# A nanobody against an alphaproteobacterial metal-binding protein

The starting design is a 124-residue nanobody that meets a patch of helices and loops on a metal-binding protein from Alphaproteobacteria, using mainly its CDR2 and CDR3 loops and part of its framework.

Target sequence: MKTVITVCDTCKKENWDPEQNLPRDGEILAQMVETAANKLDTIEVRRQSCLMGCERACNIAIQSQGKLQYVLGCFDADKDDAQGIIDYALLYNASETGQVPYKTWPQAIKGHFVARLPILPKLDSDQ

Starting binder: EVQLVESGGGLVRAGGSLRLSCAASLRGLTFGDYGIGWFRQDPGKEREFVAAIIWSEDIISYPDSVKGRFTISKDNARNAVYLQMNNLKPEDTAVYYCAVDKKGTLRLEYFAYWGQGTQVTVSS

Predicted starting complex, target first:
């Protein structure tokens, strides 16, 4: 079990109004990503209250031990974006380095990348 | 085009219960991944979010003011959404509207189809 998606569940898009009492955009995205990942044993979904991507609203991180790590943002918190995140995460999981050829990317994640983090150097006897 | 009809409003004593229904005419479509929300409004005030469901995902949300007292549910066979309102208080008096968000985002700006509303009055 190897790929972790962390969703910022407190993120909000630019027109979110706290006086409306509607849920935050990040809460909806988190639930949709959890639902889309429900029966996938290679994907773990976590929540985090802040990923420091406020200008990029509705951001997530995709990580796996020994692989490049990515932060994506600017999602609309709808079913299409959640499914695109999961489709990409499956391709990422199959990649030994975490790199996925651009031509195979789901459309929903194109243009949503914020940052790439290098692989942390690590020794692990279970690998 | 979506046509929405609310029903189930009425007069009830404080502490009582009502069940509101929202039936949709979808012309051969299903709710699919639509968001369906309940809102309420007193005269002269802005509408207040009360409950929502994203149909296919069973994602449900309530504000704190009704959490634990109100329950939203769906009926696939009748293509309908219900709002069970328990332990009603005079503050719950309002016109209740159902609305549809065809994007399934639960953002106010995407609730584009609204019913005519049903009056709920809670007396002390």
């Amino acid at each position: 079990m190897k790929t972790v998606i962390t969703v910022c569940d407190t993120c909000k898009k630019e027109n979110w109004d706290p006086e409306q009492n509607l849920p935050r955009d990040g809460e909806i995205l988190a639930q949709m990503v959890e639902t889309a990942a429900n029966k996938l044993d290679t994907i773990e979904v976590r929540r985090q209250s802040c990923l420091m991507g406020c200008e990029r609203a509705c951001n997530i991180a995709i990580q796996s031990q020994g692989k490049l790590q990515y932060v994506l943002g600017c999602f609309d918190a709808d079913k299409d974006d959640a499914q695109g995140i999961i489709d990409y995460a499956l391709l990422y999981n199959a990649s030994e380095t975490g790199q996925v050829p651009y031509k195979t990317w789901p459309q929903a994640i194109k243009g949503h990348f914020v940052a790439r983090l290098p692989i942390l150097p690590k020794l692990d006897s279970d690998q | 085009e979506v046509q929405l009809v609310e029903s189930g409003g009425g007069l009830v004593r404080a502490g009582g219960s009502l069940r509101l229904s929202c039936a949709a005419s979808l012309r051969g479509l299903t709710f699919g991944d639509y968001g369906i929300g309940w809102f309420r409004q007193d005269p002269g005030k802005e509408r207040e979010f009360v409950a929502a469901i994203i149909w296919s995902e069973d994602i449900i949300s309530y504000p704190d003011s009704v959490k634990g007292r109100f329950t939203i549910s769906k009926d696939n066979a009748r293509n309908a959404v219900y709002l069970q309102m328990n332990n009603l208080k005079p503050e719950d008096t309002a016109v209740y509207y159902c609305a549809v968000d065809k994007k399934g985002t639960l953002r106010l700006e995407y609730f584009a189809y609204w019913g005519q509303g049903t009056q709920v009055t809670v007396s002390s």

Residues are numbered sequentially along each chain, not by an antibody scheme. In CDR2, Ile54 and Ile59 rest against target Met32, and Glu57 forms a salt bridge with target Lys79. In CDR3, Lys103 and Arg107 pair with target Asp78 and Asp25. Framework Phe39 and Phe49 cover target Leu22.

All structures and binding changes here are computed predictions, not measurements. Each round is compared with the parent, the best design so far.

## The CDR2 face

Round 1. After S61R, how well is the binder predicted to bind?

Result: Probably less well than before. Binder Ser61 sits against target Pro23, and with arginine the complex cannot be modelled reliably. The long, charged side chain may not fit so close to the target's loop.

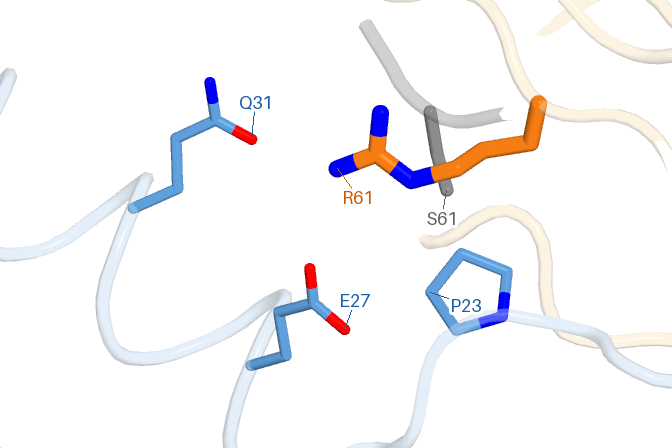
S61R near target Pro23, Glu27 and Gln31, with the old side chain gray, the new one orange and target residues blue. These views use one predicted model apiece and draw its polar contacts as dashes; only those that persist from model to model count as bonds in the text.

Round 2. Does E57D reduce predicted binding?

Result: Yes, it reduces it. Binder Glu57 reaches target Lys79, whereas the aspartate variant has no dependable placement. Aspartate keeps the charge but is one carbon shorter, which suggests that reach matters here.

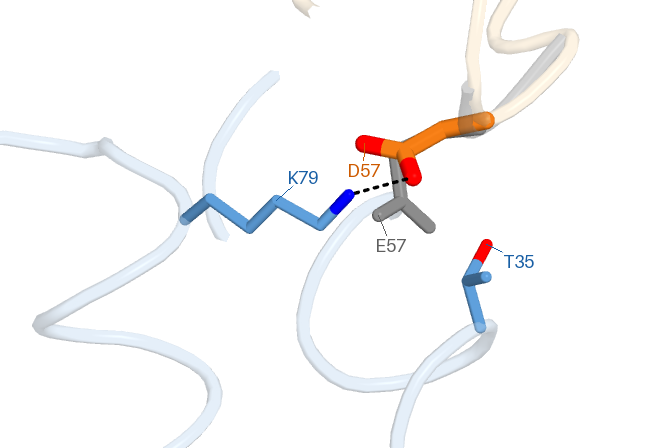
E57D with target Thr35 and Lys79.

Round 3. Is I60P expected to favour or disfavour binding?

Result: It disfavours predicted binding. Binder Ile60 makes no lasting target contact, yet proline leaves the docking uncertain. Its ring restricts the backbone and might distort the neighbouring contact residues.

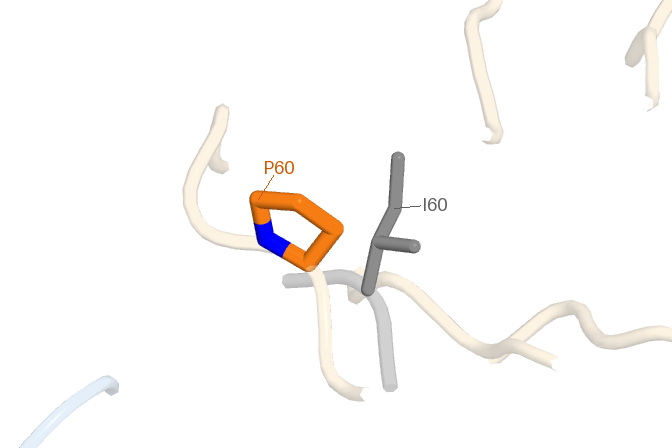
I60P, with no target residue close enough to draw.

Round 4. How well should the binder bind after I60S?

Result: Probably less well, as the model again finds no convincing fit. Contacts do not explain this. Since serine and proline both fare poorly, isoleucine may support the binder's own structure.

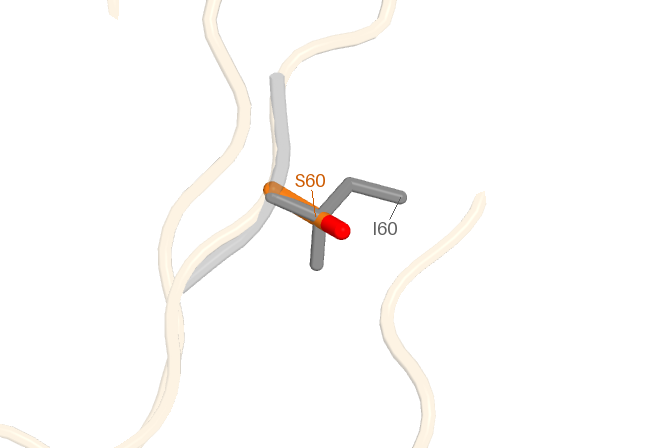
I60S, with no target residue within drawing range.

Round 5. Does I59V weaken modelled binding?

Result: No, predicted binding holds. Binder Val59 keeps the isoleucine's contacts with target Gln31 and Met32 and adds Ile28. Hydrogen bonds to target Gln31 and Glu27 appear nearby, while binder Ile54 leaves target Met32. The changes seem to balance, and the starting design remains the parent.

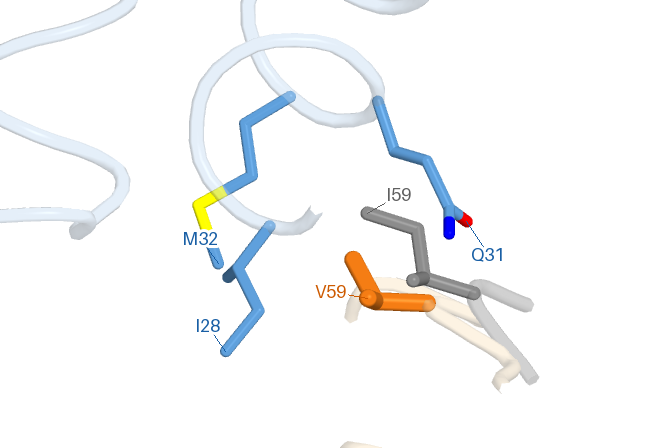
I59V with target Ile28, Gln31 and Met32.

## CDR3 and CDR2 across the target's loops and helices

Round 6. Does K103Q/E109P favour or disfavour binding?

Result: It is predicted to disfavour it. In the parent, binder Lys103 pairs with target Asp78, and binder Glu109 only grazes target Asn15. The variant's position is uncertain. The lost charge or a proline-stiffened CDR3 could be responsible.

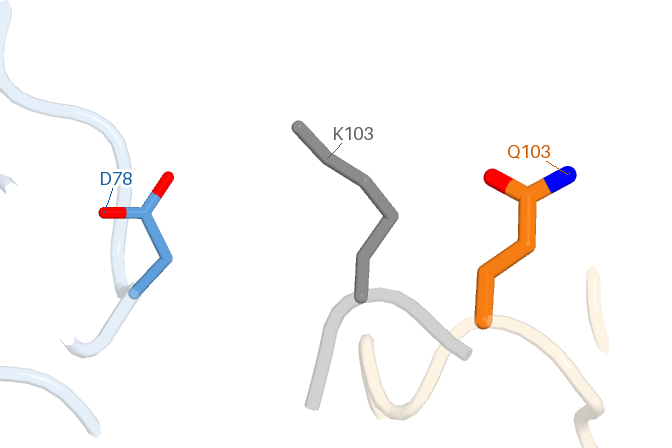
K103Q with target Asp78.

Round 7. After I59E/S61Y, what binding is expected?

Result: Probably weaker than before, with no trustworthy arrangement of the complex. A charge replaces the hydrophobic group against target Gln31 and Met32, and a large ring replaces the serine beside target Pro23. Either could be unwelcome.

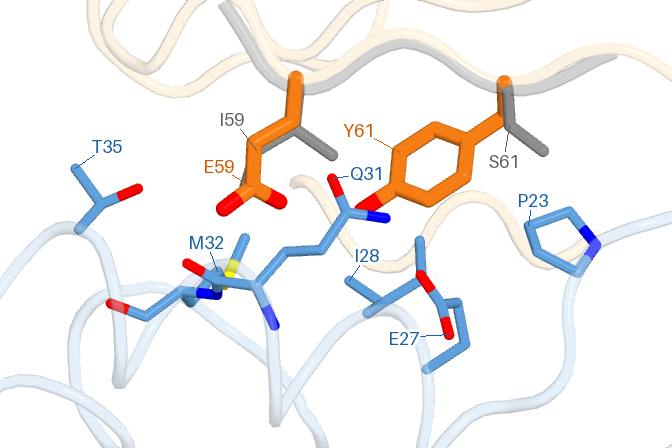
I59E/S61Y laid onto the parent's pose, with target Pro23, Glu27, Ile28, Gln31, Met32 and Thr35.

Round 8. Is L108V predicted to reduce binding?

Result: Yes. Binder Leu108 lies against target Gln20, and the valine variant does not dock convincingly. Valine is shorter and branches nearer the backbone, so it may not cover that surface.

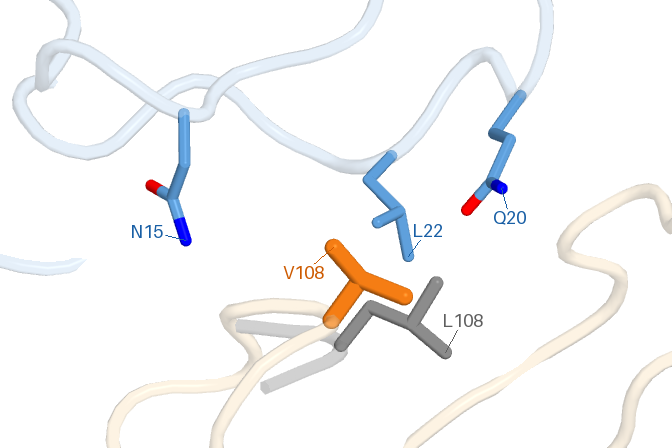
L108V with target Asn15, Gln20 and Leu22.

Round 9. Does the model favour or disfavour S61T?

Result: It disfavours it, and the binding position becomes unclear. Threonine keeps the hydroxyl and adds only a methyl group. Together with the arginine result, this suggests little spare room beside target Pro23.

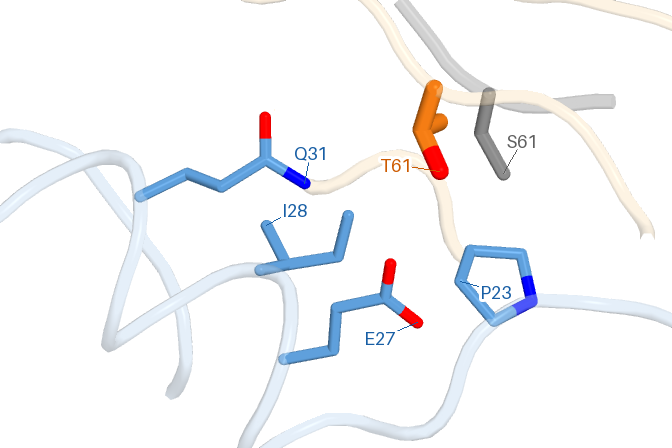
S61T with target Pro23, Glu27, Ile28 and Gln31.

Round 10. How well is the binder expected to bind after S56V/I59V?

Result: Probably less well. In the parent, binder Ser56 just brushes target Lys79 and binder Ile59 meets target Gln31 and Met32; the variant has no reliable placement. I59V alone is neutral, so suspicion falls on Val56 or the combination.

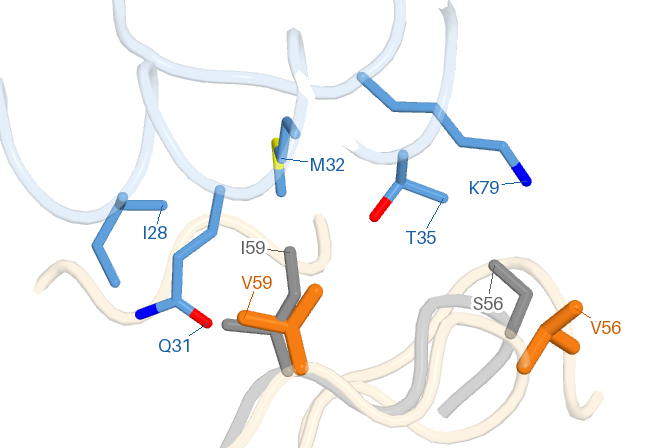
S56V/I59V with target Ile28, Gln31, Met32, Thr35 and Lys79.

Round 11. Does E57Q lower predicted binding?

Result: No, it increases it. Binder residue 57 gives up its salt bridge with target Lys79 and lies against target Met32, which binder Ile54 no longer touches. Glutamine keeps the length that aspartate lacks, and its neutral amide may suit a methionine neighbour better than a charge does. This variant becomes the parent.

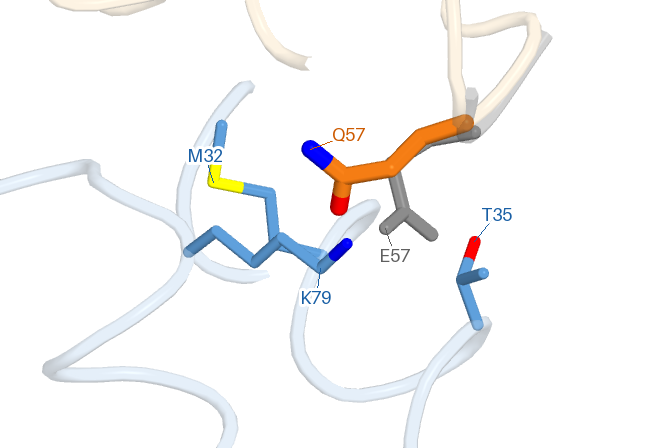
E57Q with target Met32, Thr35 and Lys79.

## Around the target's Gln20 to Pro23 stretch

Round 12. Is L106A expected to favour or disfavour binding?

Result: It favours predicted binding, and the nanobody shifts. Binder Leu106 rests on target Pro23, whereas Ala106 touches target Leu22 and hydrogen-bonds through its backbone to target Gln20. Binder Phe49 moves from target Leu22 and Pro23 to Gln20, which loses a hydrogen bond with binder Arg47. Binder Ile54 gains target Ile28, and the backbone of binder Gln57 bonds to target Gln31. The smaller side chain plausibly permits this new seating. L106A joins E57Q in the parent.

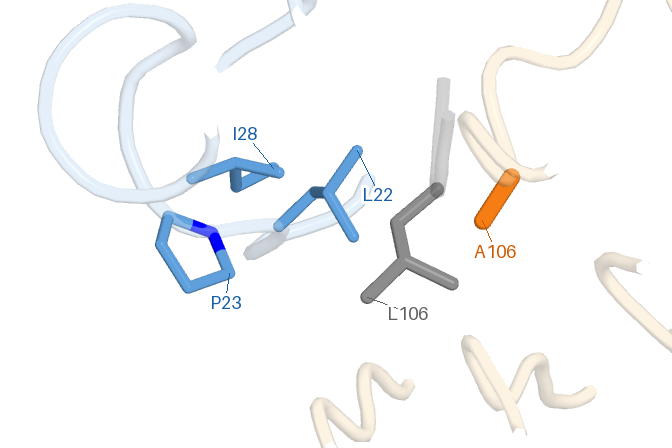
L106A with target Leu22, Pro23 and Ile28.

Round 13. After I59L, how well should the binder bind?

Result: Probably less well. Binder Ile59 now spans target Pro23, Ile28 and Gln31, but leucine misses Pro23. Since valine is tolerated in the earlier pose, branching next to the backbone may matter more than size.

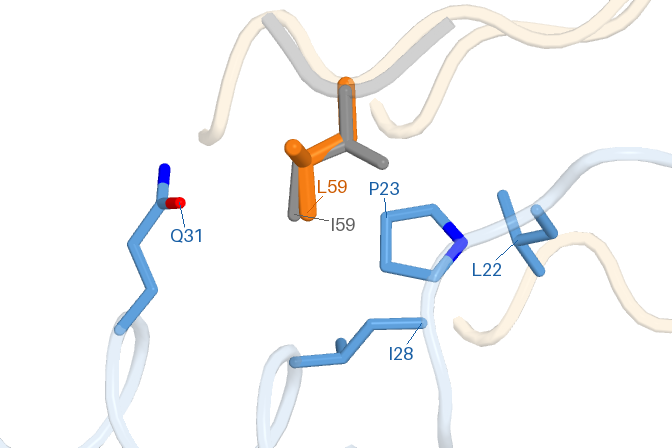
I59L with target Leu22, Pro23, Ile28 and Gln31.

Round 14. Does S61G reduce modelled binding?

Result: No, it increases it. Binder Ser61 presses on target Leu22, while glycine only skims target Gln20, Asn21 and Leu22. Binder Tyr62 gains a hydrogen bond with target Gln20, backbone to backbone, so removing the side chain may let the chains approach. Binder Arg107 also bonds to the backbone of target Pro23, and binder Lys103 settles against target Asp78, though binder Ala106 leaves Leu22. S61G enters the parent.

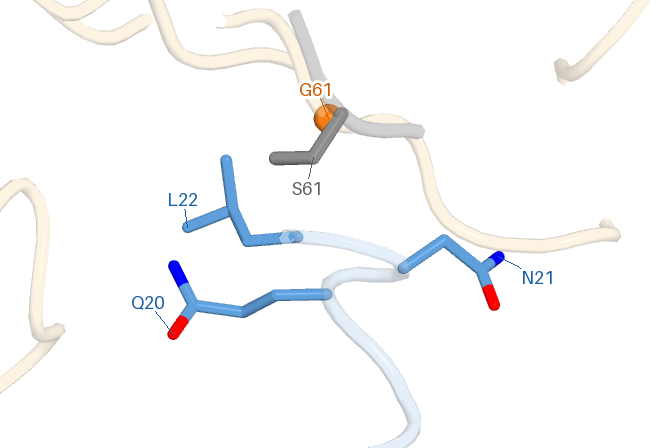
S61G with target Gln20, Asn21 and Leu22.

## CDR1 and the contacts flanking CDR3

Round 15. Does I36V favour or disfavour predicted binding?

Result: It does neither. Neither side chain at this CDR1 position keeps in contact with the target, and the binder appears to tolerate losing one methyl group. The parent keeps Ile36.

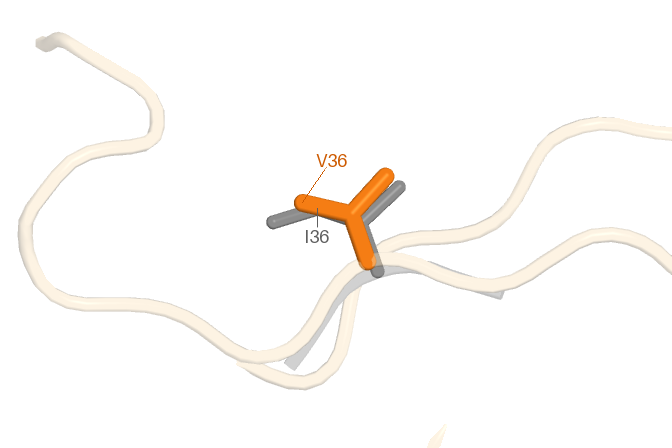
I36V, with no target residue near enough to show.

Round 16. After I60K/T105M, how well is the binder predicted to bind?

Result: Probably less well. Binder residue 60 still only grazes target Asn21 and Leu22. Binder Thr105 skims target Ala77 and Asp78, whereas methionine reaches target Lys13 and Asp76. Binder Arg107 and Tyr110 gain hydrogen bonds to target Asn15, but binder Gln57 loses its bonds to target Gln31, and binder Lys103 stops resting on Asp78. Those losses may outweigh the gains, though neither substitution can be singled out.

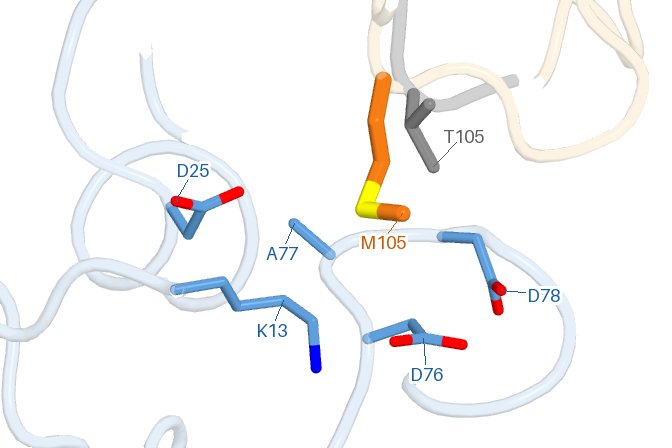
T105M with target Lys13, Asp25, Asp76, Ala77 and Asp78.

Round 17. Is G61S/R107K expected to reduce binding?

Result: No, predicted binding increases. Binder Lys107 keeps the arginine's salt bridge with target Asp25, trading contacts with target Trp16 and Pro23 for packing and a hydrogen bond at target Asn15. The restored Ser61 touches target Leu22 and bonds to the backbone of target Gln20, while binder Tyr62 loses its bond there. This variant differs from the round 12 design only by R107K, so lysine appears helpful when residue 61 is serine. Both substitutions are kept.

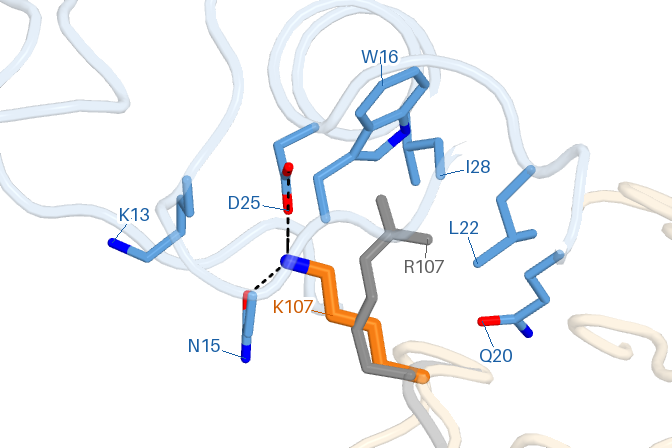
R107K with target Lys13, Asn15, Trp16, Gln20, Leu22, Asp25 and Ile28.

## The interface as a whole

The best design is the round 17 variant, which carries E57Q/L106A/R107K relative to the start. Its interface is modelled with confidence, and its predicted binding is far better than the starting design's.

Final binder: EVQLVESGGGLVRAGGSLRLSCAASLRGLTFGDYGIGWFRQDPGKEREFVAAIIWSQDIISYPDSVKGRFTISKDNARNAVYLQMNNLKPEDTAVYYCAVDKKGTAKLEYFAYWGQGTQVTVSS

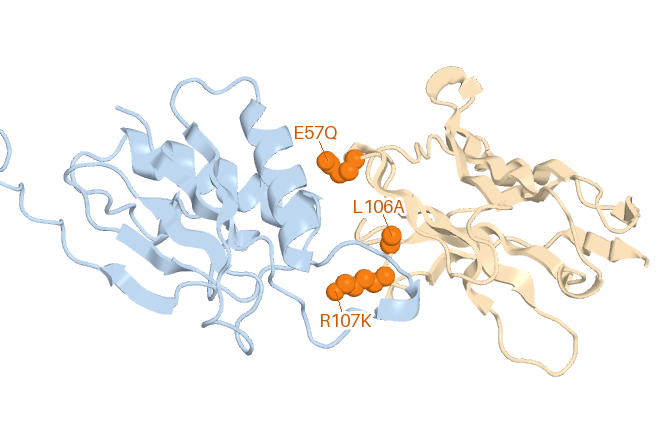
The final complex, with the target pale blue, the binder pale orange and side chains that differ from the start as orange spheres.

Against the target's helical face, the predictions favour hydrophobic packing edged with hydrogen bonds. Binder Ile54 covers target Ile28 and Met32, and binder Ile59 spans target Pro23, Ile28 and Gln31. A neutral glutamine at binder position 57 bonds to target Gln31 and Thr35.

Along target Gln20 to Leu22, they favour small side chains that leave room for backbone hydrogen bonds: alanine at binder position 106, and serine or glycine at 61. Binder Phe49 and Leu108 flank target Gln20.

Complementary charges complete the modelled interface. Binder Lys107 pairs with target Asp25 and also bonds to Asn15, binder Lys103 pairs with target Asp76 and Asp78, and binder Asp33 pairs with target Lys79.

In the binder, the predictions argue against anything larger than serine at 61, aspartate at 57, leucine at 59, valine at 108, and replacing Ile60, even though it makes little contact with the target.